The target was a bacterial nucleotidyltransferase: MRDPQERLREMPEAITAIERHVHRSKAAFEQDELLQGWFVWNLQIIGEAARALPEDVRVLAPEIEWPRIVGMRNVLVHGYFDIDADIVWDAASRDAPALKPRIEQLLLRLEGQA

The starting antibody Fv, numbered sequentially along each chain, was: VH: QVQLQESGPGLVKPSETLSLTCTVSGFSISEEYVHWVRQAPGKGLEWLGVIGSGGFTLYNTPFTSRLTISVDTSKNQFSLKLSSVTAADTAVYYCARMDGVALDHWGQGTLVTVSS VL: EIVLTQSPDFQSVTPKEKVTITCRASQSVDKPLHWYQQKPDQSPKLLIKHVSQSVSGIPSRFSGSGSGTDFTLTINSLEAEDAATYYCQQSFELPYTFGQGTKLEIK

Predicted structure:
């Protein structure tokens, strides 16, 4: 079983993986099944890492909308072929990058407590 | 400790379906991601696909029509099925865990030979 | 897809020497470039992740460097047990790809 800091570190890594490709246009994204799969996969990693966090870690960052992050994972899990491309694009291009600094701050708090 | 172990028949006839199982311990399938990678004899490594929490799958493009990866969380098992096999599918097949970045734990591999 | 080309394909090496293996990507790869070791009849083992990040349990004689399209695995003071095939792998984009491998044998 991995410790909470390993779980938390997965989130910025997945966000960075998404950010590497968001410079492409939304129209290009809509025509690229591999890019769509890349975003869906990394968004699922983010949501699963968030779901796996202990509650005593999550309460340290109450400004993060944890239920929304986990809820996104649940929507994505039911098959990416049914998922609205607009929802995936918005999550990848806006919501995930905005989450990154808050997760990084939480990591710093946990490492400082060690 | 994390362990992965592949199993399945070592010999499969052409045009049939290759079927493998990866049994895992030391981690929960619902919290991790498992990849399948293969290696033809004397050749390099080829990534086949990944399965995530809840059964989300993503396949390498040449395999999308033939490959199915699935999970049974109650048994801590992953399955791989590759249909319509040919001699080109002869390889050692590995399952591996991703630590969020890289493949840090690998099964021992199982050789599958496609032959008449 | 990103093609990774390793050099050399094969090298006969003497214990205690410094060995370098290169990996060239067909397009720029940032940090998600990893190295694996595979001994005969064994599965691959992760050595270095993210170009240069150490992995727990791996001897400090293994190090990685590089950027853009050119990456290097260095073995400082080779040991006999390092005879193996080495692969680079990228996770910058799908599909994940591996280099063709570099085989090291002890002379």
């Amino acid at each position: 079983m991995r410790d909470p800091q390993e779980r938390l570190r997965e989130m910025p890594e997945a966000i960075t993986a998404i950010e590497r490709h968001v410079h492409r246009s939304k129209a290009a994204f809509e025509q690229d099944e591999l890019l769509q799969g890349w975003f869906v996969w990394n968004l699922q990693i983010i949501g699963e890492a968030a779901r796996a966090l202990p509650e005593d870690v999550r309460v340290l960052a109450p400004e993060i909308e944890w239920p929304r992050i986990v809820g996104m994972r649940n929507v994505l899990v039911h098959g990416y072929f049914d998922i609205d491309a607009d929802i995936v694009w918005d999550a990848a291009s806006r919501d995930a990058p905005a989450l990154k600094p808050r997760i990084e701050q939480l990591l710093l708090r946990l490492e400082g407590q060690a | 400790q994390v362990q992965l172990q592949e199993s399945g028949p070592g010999l499969v006839k052409p045009s049939e379906t290759l079927s493998l199982t990866c049994t895992v311990s030391g981690f929960s399938i619902s919290e991790e991601y498992v990849h399948w990678v293969r290696q033809a004899p004397g050749k390099g490594l080829e990534w086949l696909g990944v399965i995530g929490s809840g059964g989300f799958t993503l396949y390498n493009t040449p395999f999308t029509s033939r490959l199915t990866i699935s999970v049974d969380t109650s048994k801590n098992q992953f399955s791989l099925k590759l249909s319509s096999v040919t001699a080109a599918d002869t390889a050692v097949y590995y399952c591996a865990r991703m630590d969020g970045v890289a493949l840090d734990h690998w099964g021992q591999g199982t050789l599958v030979t496609v032959s008449s | 897809e990103i093609v990774l080309t390793q050099s050399p394909d094969f090298q006969s090496v003497t214990p205690k020497e410094k060995v370098t293996i290169t990996c060239r990507a067909s397009q720029s790869v940032d940090k998600p470039l990893h190295w694996y070791q595979q001994k005969p009849d064994q599965s691959p083992k992760l050595l270095i992740k993210h170009v240069s990040q150490s992995v727990s349990g791996i001897p400090s004689r293994f190090s990685g460097s590089g950027s853009g399209t050119d990456f290097t695995l260095t073995i400082n003071s080779l040991e006999a047990e390092d005879a193996a095939t080495y692969y680079c792998q990228q996770s910058f984009e799908l599909p994940y790809t591996f280099g063709q491998g570099t085989k090291l044998e002890i002379k």

All structures and effects on binding were predicted by computer rather than measured.

The first mutant carried light E93I, replacing a glutamate that only grazed target H21, R24 and W38. With this edit introduced, binding was predicted to weaken. The mutant could not be placed reliably on the target, and the glutamate's faint contacts did not explain the loss.

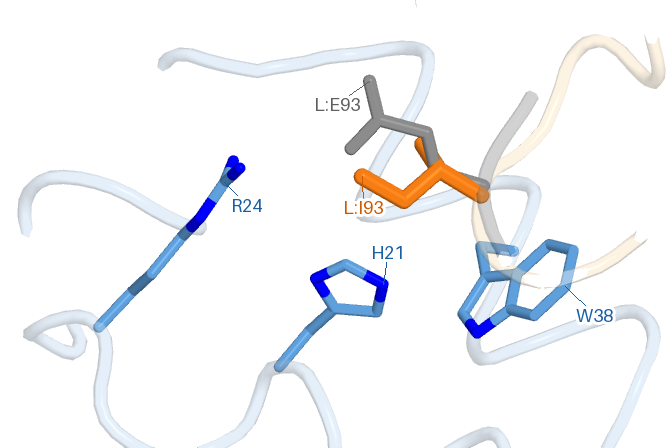
Light E93I overlaid on the baseline pose near target H21, R24 and W38, with the old side chain gray, the new one orange and target residues blue. Only one of the repeated predictions is pictured each time, with dashes for its possible hydrogen bonds; some don't hold up in repeat predictions, and the text doesn't count them.

Heavy E32Y and Y33V came together in CDR-H1. Heavy E32 had formed a salt bridge with target R2 while lying near the like charge of target E10, and heavy Y33 had rested on target I45. The pair was flagged as probably looser than the baseline. No dependable pose emerged, but losing either the salt bridge or the ring at heavy 33 could have been responsible.

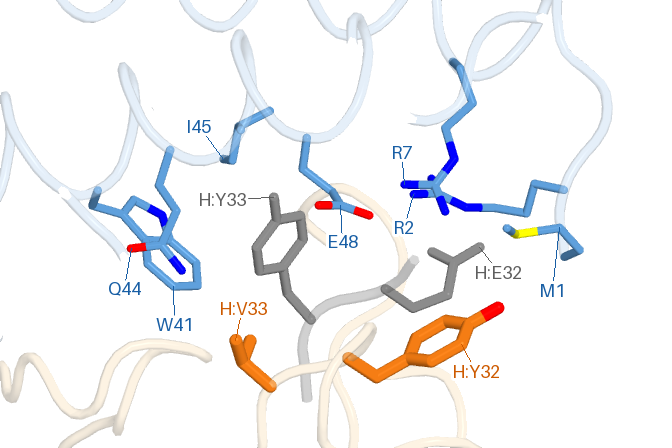
Heavy E32Y and Y33V beside target R2, W41 and I45.

Next, heavy F56H was paired with light F92Y. The heavy phenylalanine had touched target V40, W41, Q44 and Y80, while the light one had met target R20 and H21 through packing and backbone hydrogen bonds. The expected result was a loss of binding. Both rings became more polar, but without a trustworthy structure neither edit could be blamed.

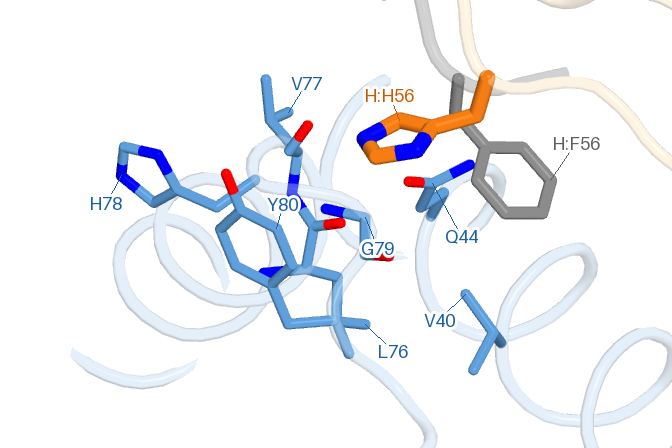
Heavy F56H beside target V40, Q44 and Y80.

Heavy Y33W enlarged the ring lying against target I45. With this edit made, the binder was predicted to bind better, and the mutant became the baseline. The tryptophan reached target W41, Q44, I45 and E48 and hydrogen-bonded to the last, so its broader face probably helped in this setting. Elsewhere, light D30 gained a salt bridge with target R20.

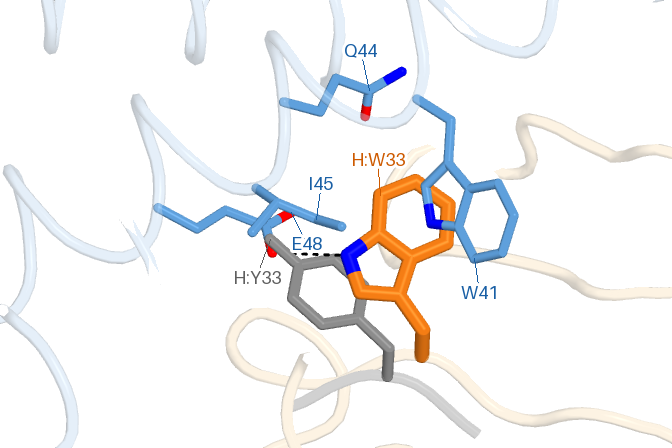
Heavy Y33W among target W41, Q44, I45 and E48.

Heavy G52I and V101Y replaced a glycine with no steady contact and a valine that just brushed target E13. Once they were introduced, predicted binding improved, and both were carried forward. The isoleucine met target W41, while the tyrosine lay against target E13, A17 and W38 and hydrogen-bonded to N42. Heavy S53 gained a backbone hydrogen bond to target Q44, although heavy W33 lost its bond to target E48. Filling unused space along the helices likely helped, but the edits' shares could not be separated.

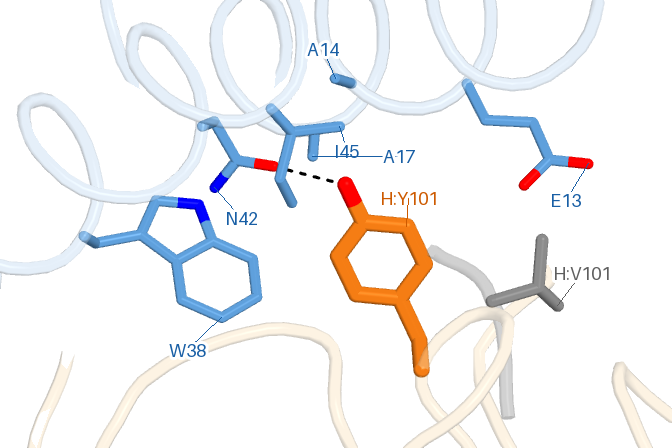
Heavy V101Y with target E13, A17, W38 and N42.

Heavy I52A and S53T altered the isoleucine on target W41 and the serine that bonded to target Q44 and touched V77. This mutant was flagged as probably indistinguishable from the baseline, which stayed in place. Both new residues made only glancing contacts, but heavy F56 and light L94 picked up target W41, perhaps compensating.

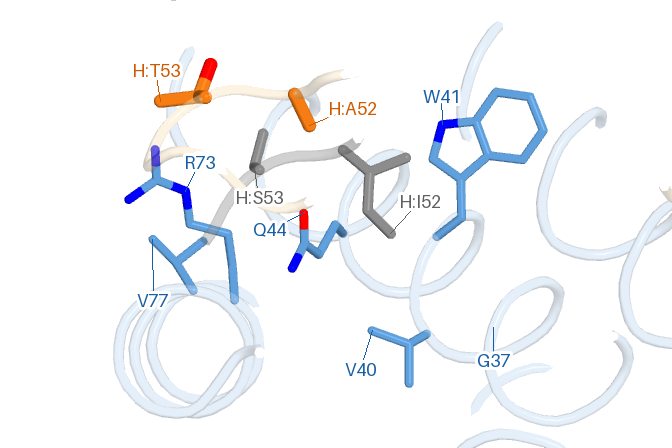
Heavy I52A and S53T near target W41, Q44 and V77.

Heavy Y101Q removed the ring spanning target E13, A17, W38 and N42, while light L94F replaced a leucine on target L34 and W38. The computed result was a large loss of binding. The phenylalanine added contacts with target G37 and W41, but the glutamine scarcely reached the target and made no bond to its N42. Losing the tyrosine was a plausible cause, though crowding by the phenylalanine could not be excluded.

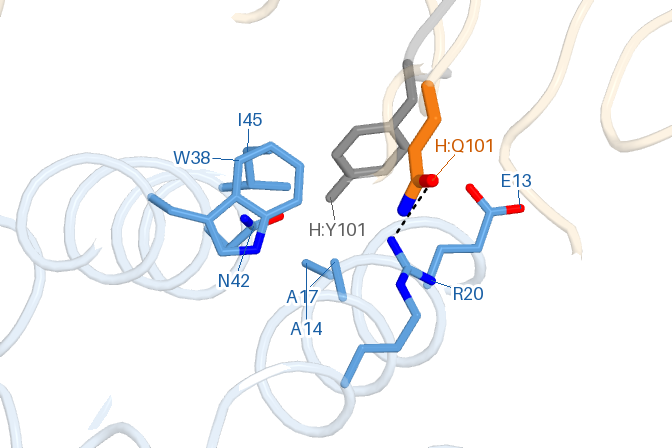
Heavy Y101Q with target E13, A17, W38 and N42.

Heavy L58E changed a leucine seated against target G37. With that edit, the binder was expected to bind far worse, and its placement became uncertain. A glycine leaves the helix backbone open to close packing, and a carboxylate there would probably shed water without finding a compensating charge.

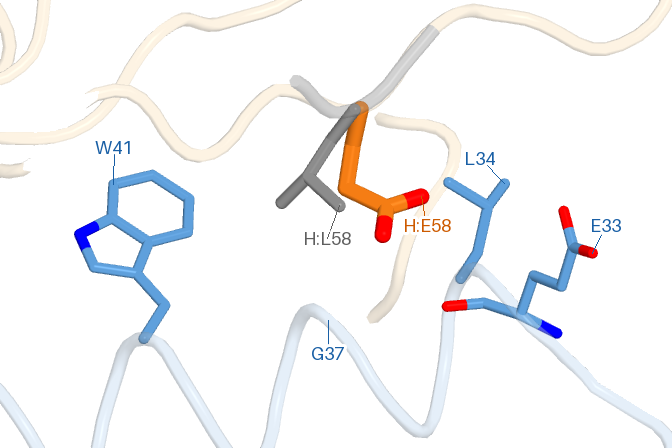
Heavy L58E overlaid on the baseline pose near target L34, G37 and W41.

Heavy E31D shortened an acid lying near target E48, and heavy W33Y restored tyrosine where tryptophan had covered target W41 and I45. With both introduced, modelled binding improved, giving a new baseline. The tyrosine kept both contacts, while the aspartate had no steady partner. Reduced charge repulsion may have helped, and the tryptophan had already lost its hydrogen bond, but neither edit was tested alone here.

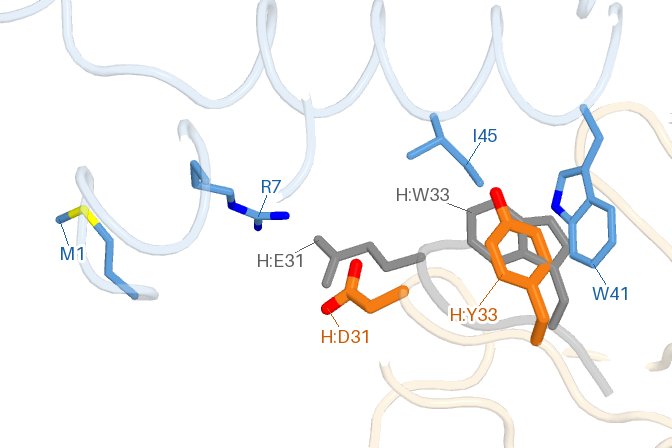
Heavy E31D and W33Y near target R7, W41 and I45.

Heavy M98E replaced a CDR-H3 methionine that leaned on target W41. It was flagged as probably much looser than the baseline. No reliable pose was found, but a charged group was likely a poor substitute for flexible, nonpolar packing against an indole ring.

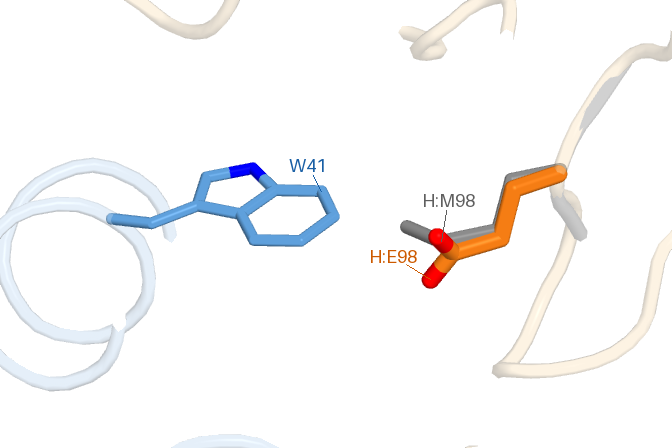
Heavy M98E overlaid on the baseline pose beside target W41.

Heavy I52Y exchanged another neighbour of target W41 for an aromatic residue. The predicted result was a loss of binding. The tyrosine lay instead against target Q44 and E48, hydrogen-bonding to the latter, while heavy V50 left target W41 and heavy S53 lost its bond to target Q44. The new polar contact apparently did not repay that disruption.

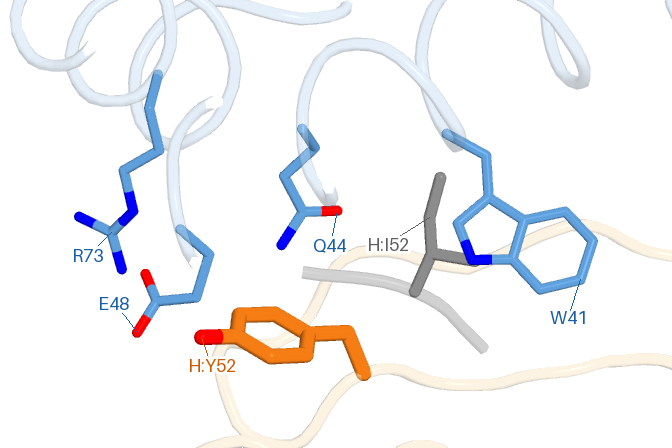
Heavy I52Y among target W41, Q44 and E48.

Heavy Y33R put a positive charge where the ring had touched target W41 and I45. So edited, the binder was computed to bind worse. The arginine kept target W41, hydrogen-bonded to Q44 and formed a salt bridge with E48, and heavy D31 gained salt bridges with target R51 and R73. However, the pose shifted, and heavy H35, V50 and L58 all lost target W41. That packing seemed to matter more than the added charge pairs.

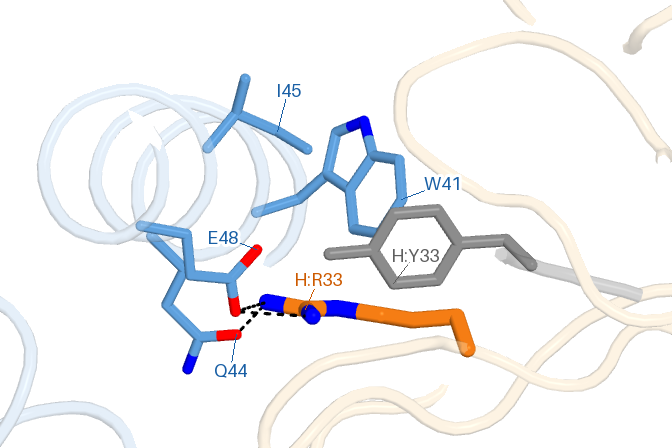
Heavy Y33R among target W41, Q44, I45 and E48.

Heavy Y33M was then combined with heavy I52Y, changing two residues on target W41, the first of which also touched target I45. With these introduced, binding was predicted to weaken sharply. The methionine retained both contacts, while the tyrosine lay on target Q44 and heavy S53 again lost its hydrogen bond. Because the loss exceeded that from heavy I52Y alone, a flexible chain appeared to serve less well than a ring at heavy 33.

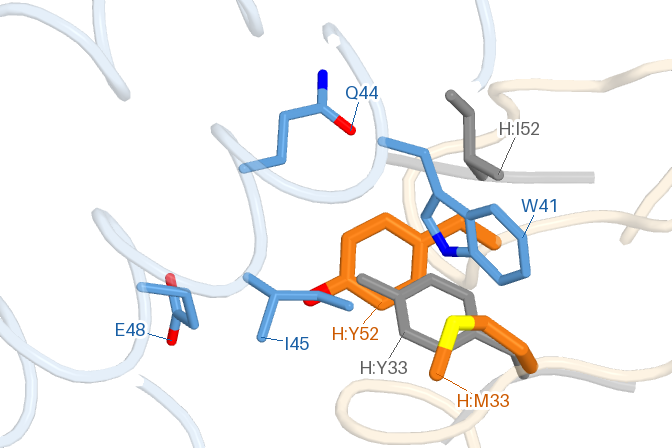
Heavy Y33M and I52Y with target W41, Q44 and I45.

Light Y96F removed the hydroxyl from a ring resting on target W38. The edit was flagged as probably looser than the baseline. The phenylalanine touched target W38 and W41, but the binder shifted, separating heavy Y33, V50 and F56 from target I45, W41 and Y80, respectively. The hydroxyl may have helped set the orientation, although it had shown no hydrogen bond to the target.

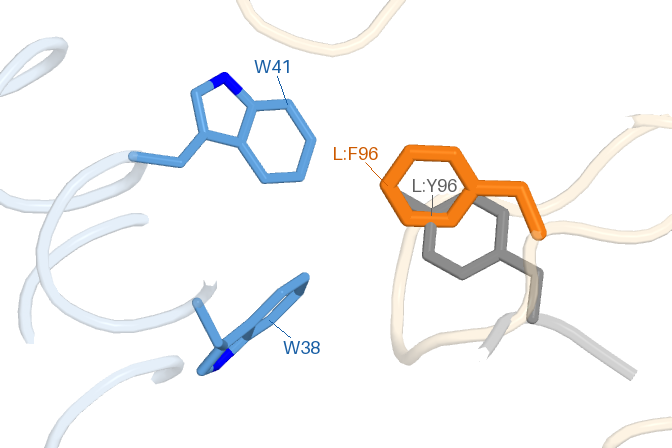
Light Y96F beside target W38 and W41.

Heavy F56D swapped the ring on target Y80 and I83 for a small acid. The expected result was essentially no change in binding, and the baseline was retained. The aspartate made no lasting contact, suggesting that packing on these target loop residues contributed little.

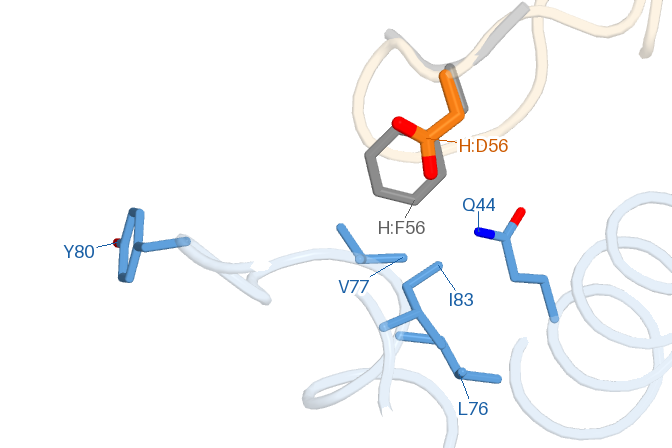
Heavy F56D near target Y80 and I83.

Light K31H and L94D replaced a lysine that skimmed target R20 and the leucine on target L34 and W38. With both made, the binder was predicted to bind far worse, and no convincing pose remained. Placing an acid on a hydrophobic patch seemed the likelier cause, though the edits were not separated.

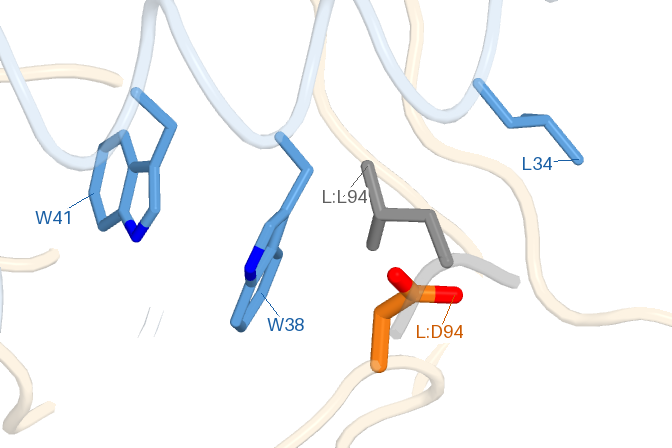
Light L94D near target L34, W38 and W41.

The best design overall carried heavy E31D, G52I and V101Y, with heavy 33 back at tyrosine and the light chain unchanged. Its interface was modelled with confidence, and it was predicted to bind far better than the start.

Its sequence was: VH: QVQLQESGPGLVKPSETLSLTCTVSGFSISDEYVHWVRQAPGKGLEWLGVIISGGFTLYNTPFTSRLTISVDTSKNQFSLKLSSVTAADTAVYYCARMDGYALDHWGQGTLVTVSS VL: EIVLTQSPDFQSVTPKEKVTITCRASQSVDKPLHWYQQKPDQSPKLLIKHVSQSVSGIPSRFSGSGSGTDFTLTINSLEAEDAATYYCQQSFELPYTFGQGTKLEIK

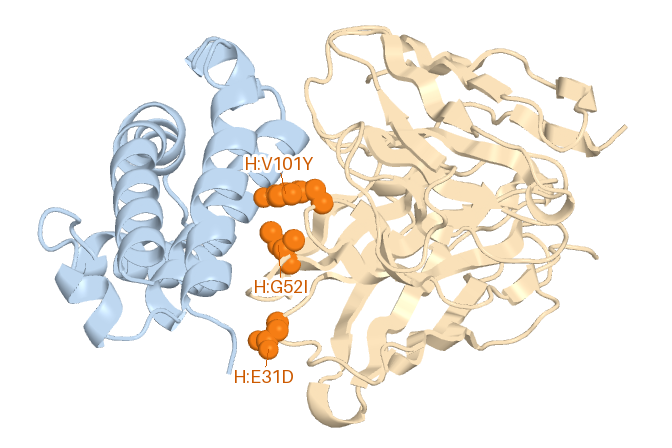
The final complex, with the target pale blue, the binder pale orange and side chains that differ from the start as orange spheres.

Taken together, the predictions favored close, largely nonpolar packing around target W41 and W38. Heavy Y33, H35, V50, I52, L58 and M98 surrounded the first, while heavy Y101 and light L94 and Y96 covered the second. Light D30, P32, F92 and E93 held the neighbouring target R20 and H21. The preferred side chains were an aromatic ring at heavy 33, something smaller than tyrosine at heavy 52, and nonpolar chains at heavy 58 and 98 and probably light 94. Tyrosine was favored at light 96 and, on the evidence of paired edits, at heavy 101, where it could bond to target N42. Heavy 56 tolerated losing its ring. The predictions argued against putting acids into the central hydrophobic contacts, and against gaining hydrogen bonds or salt bridges at the expense of packing around target W41.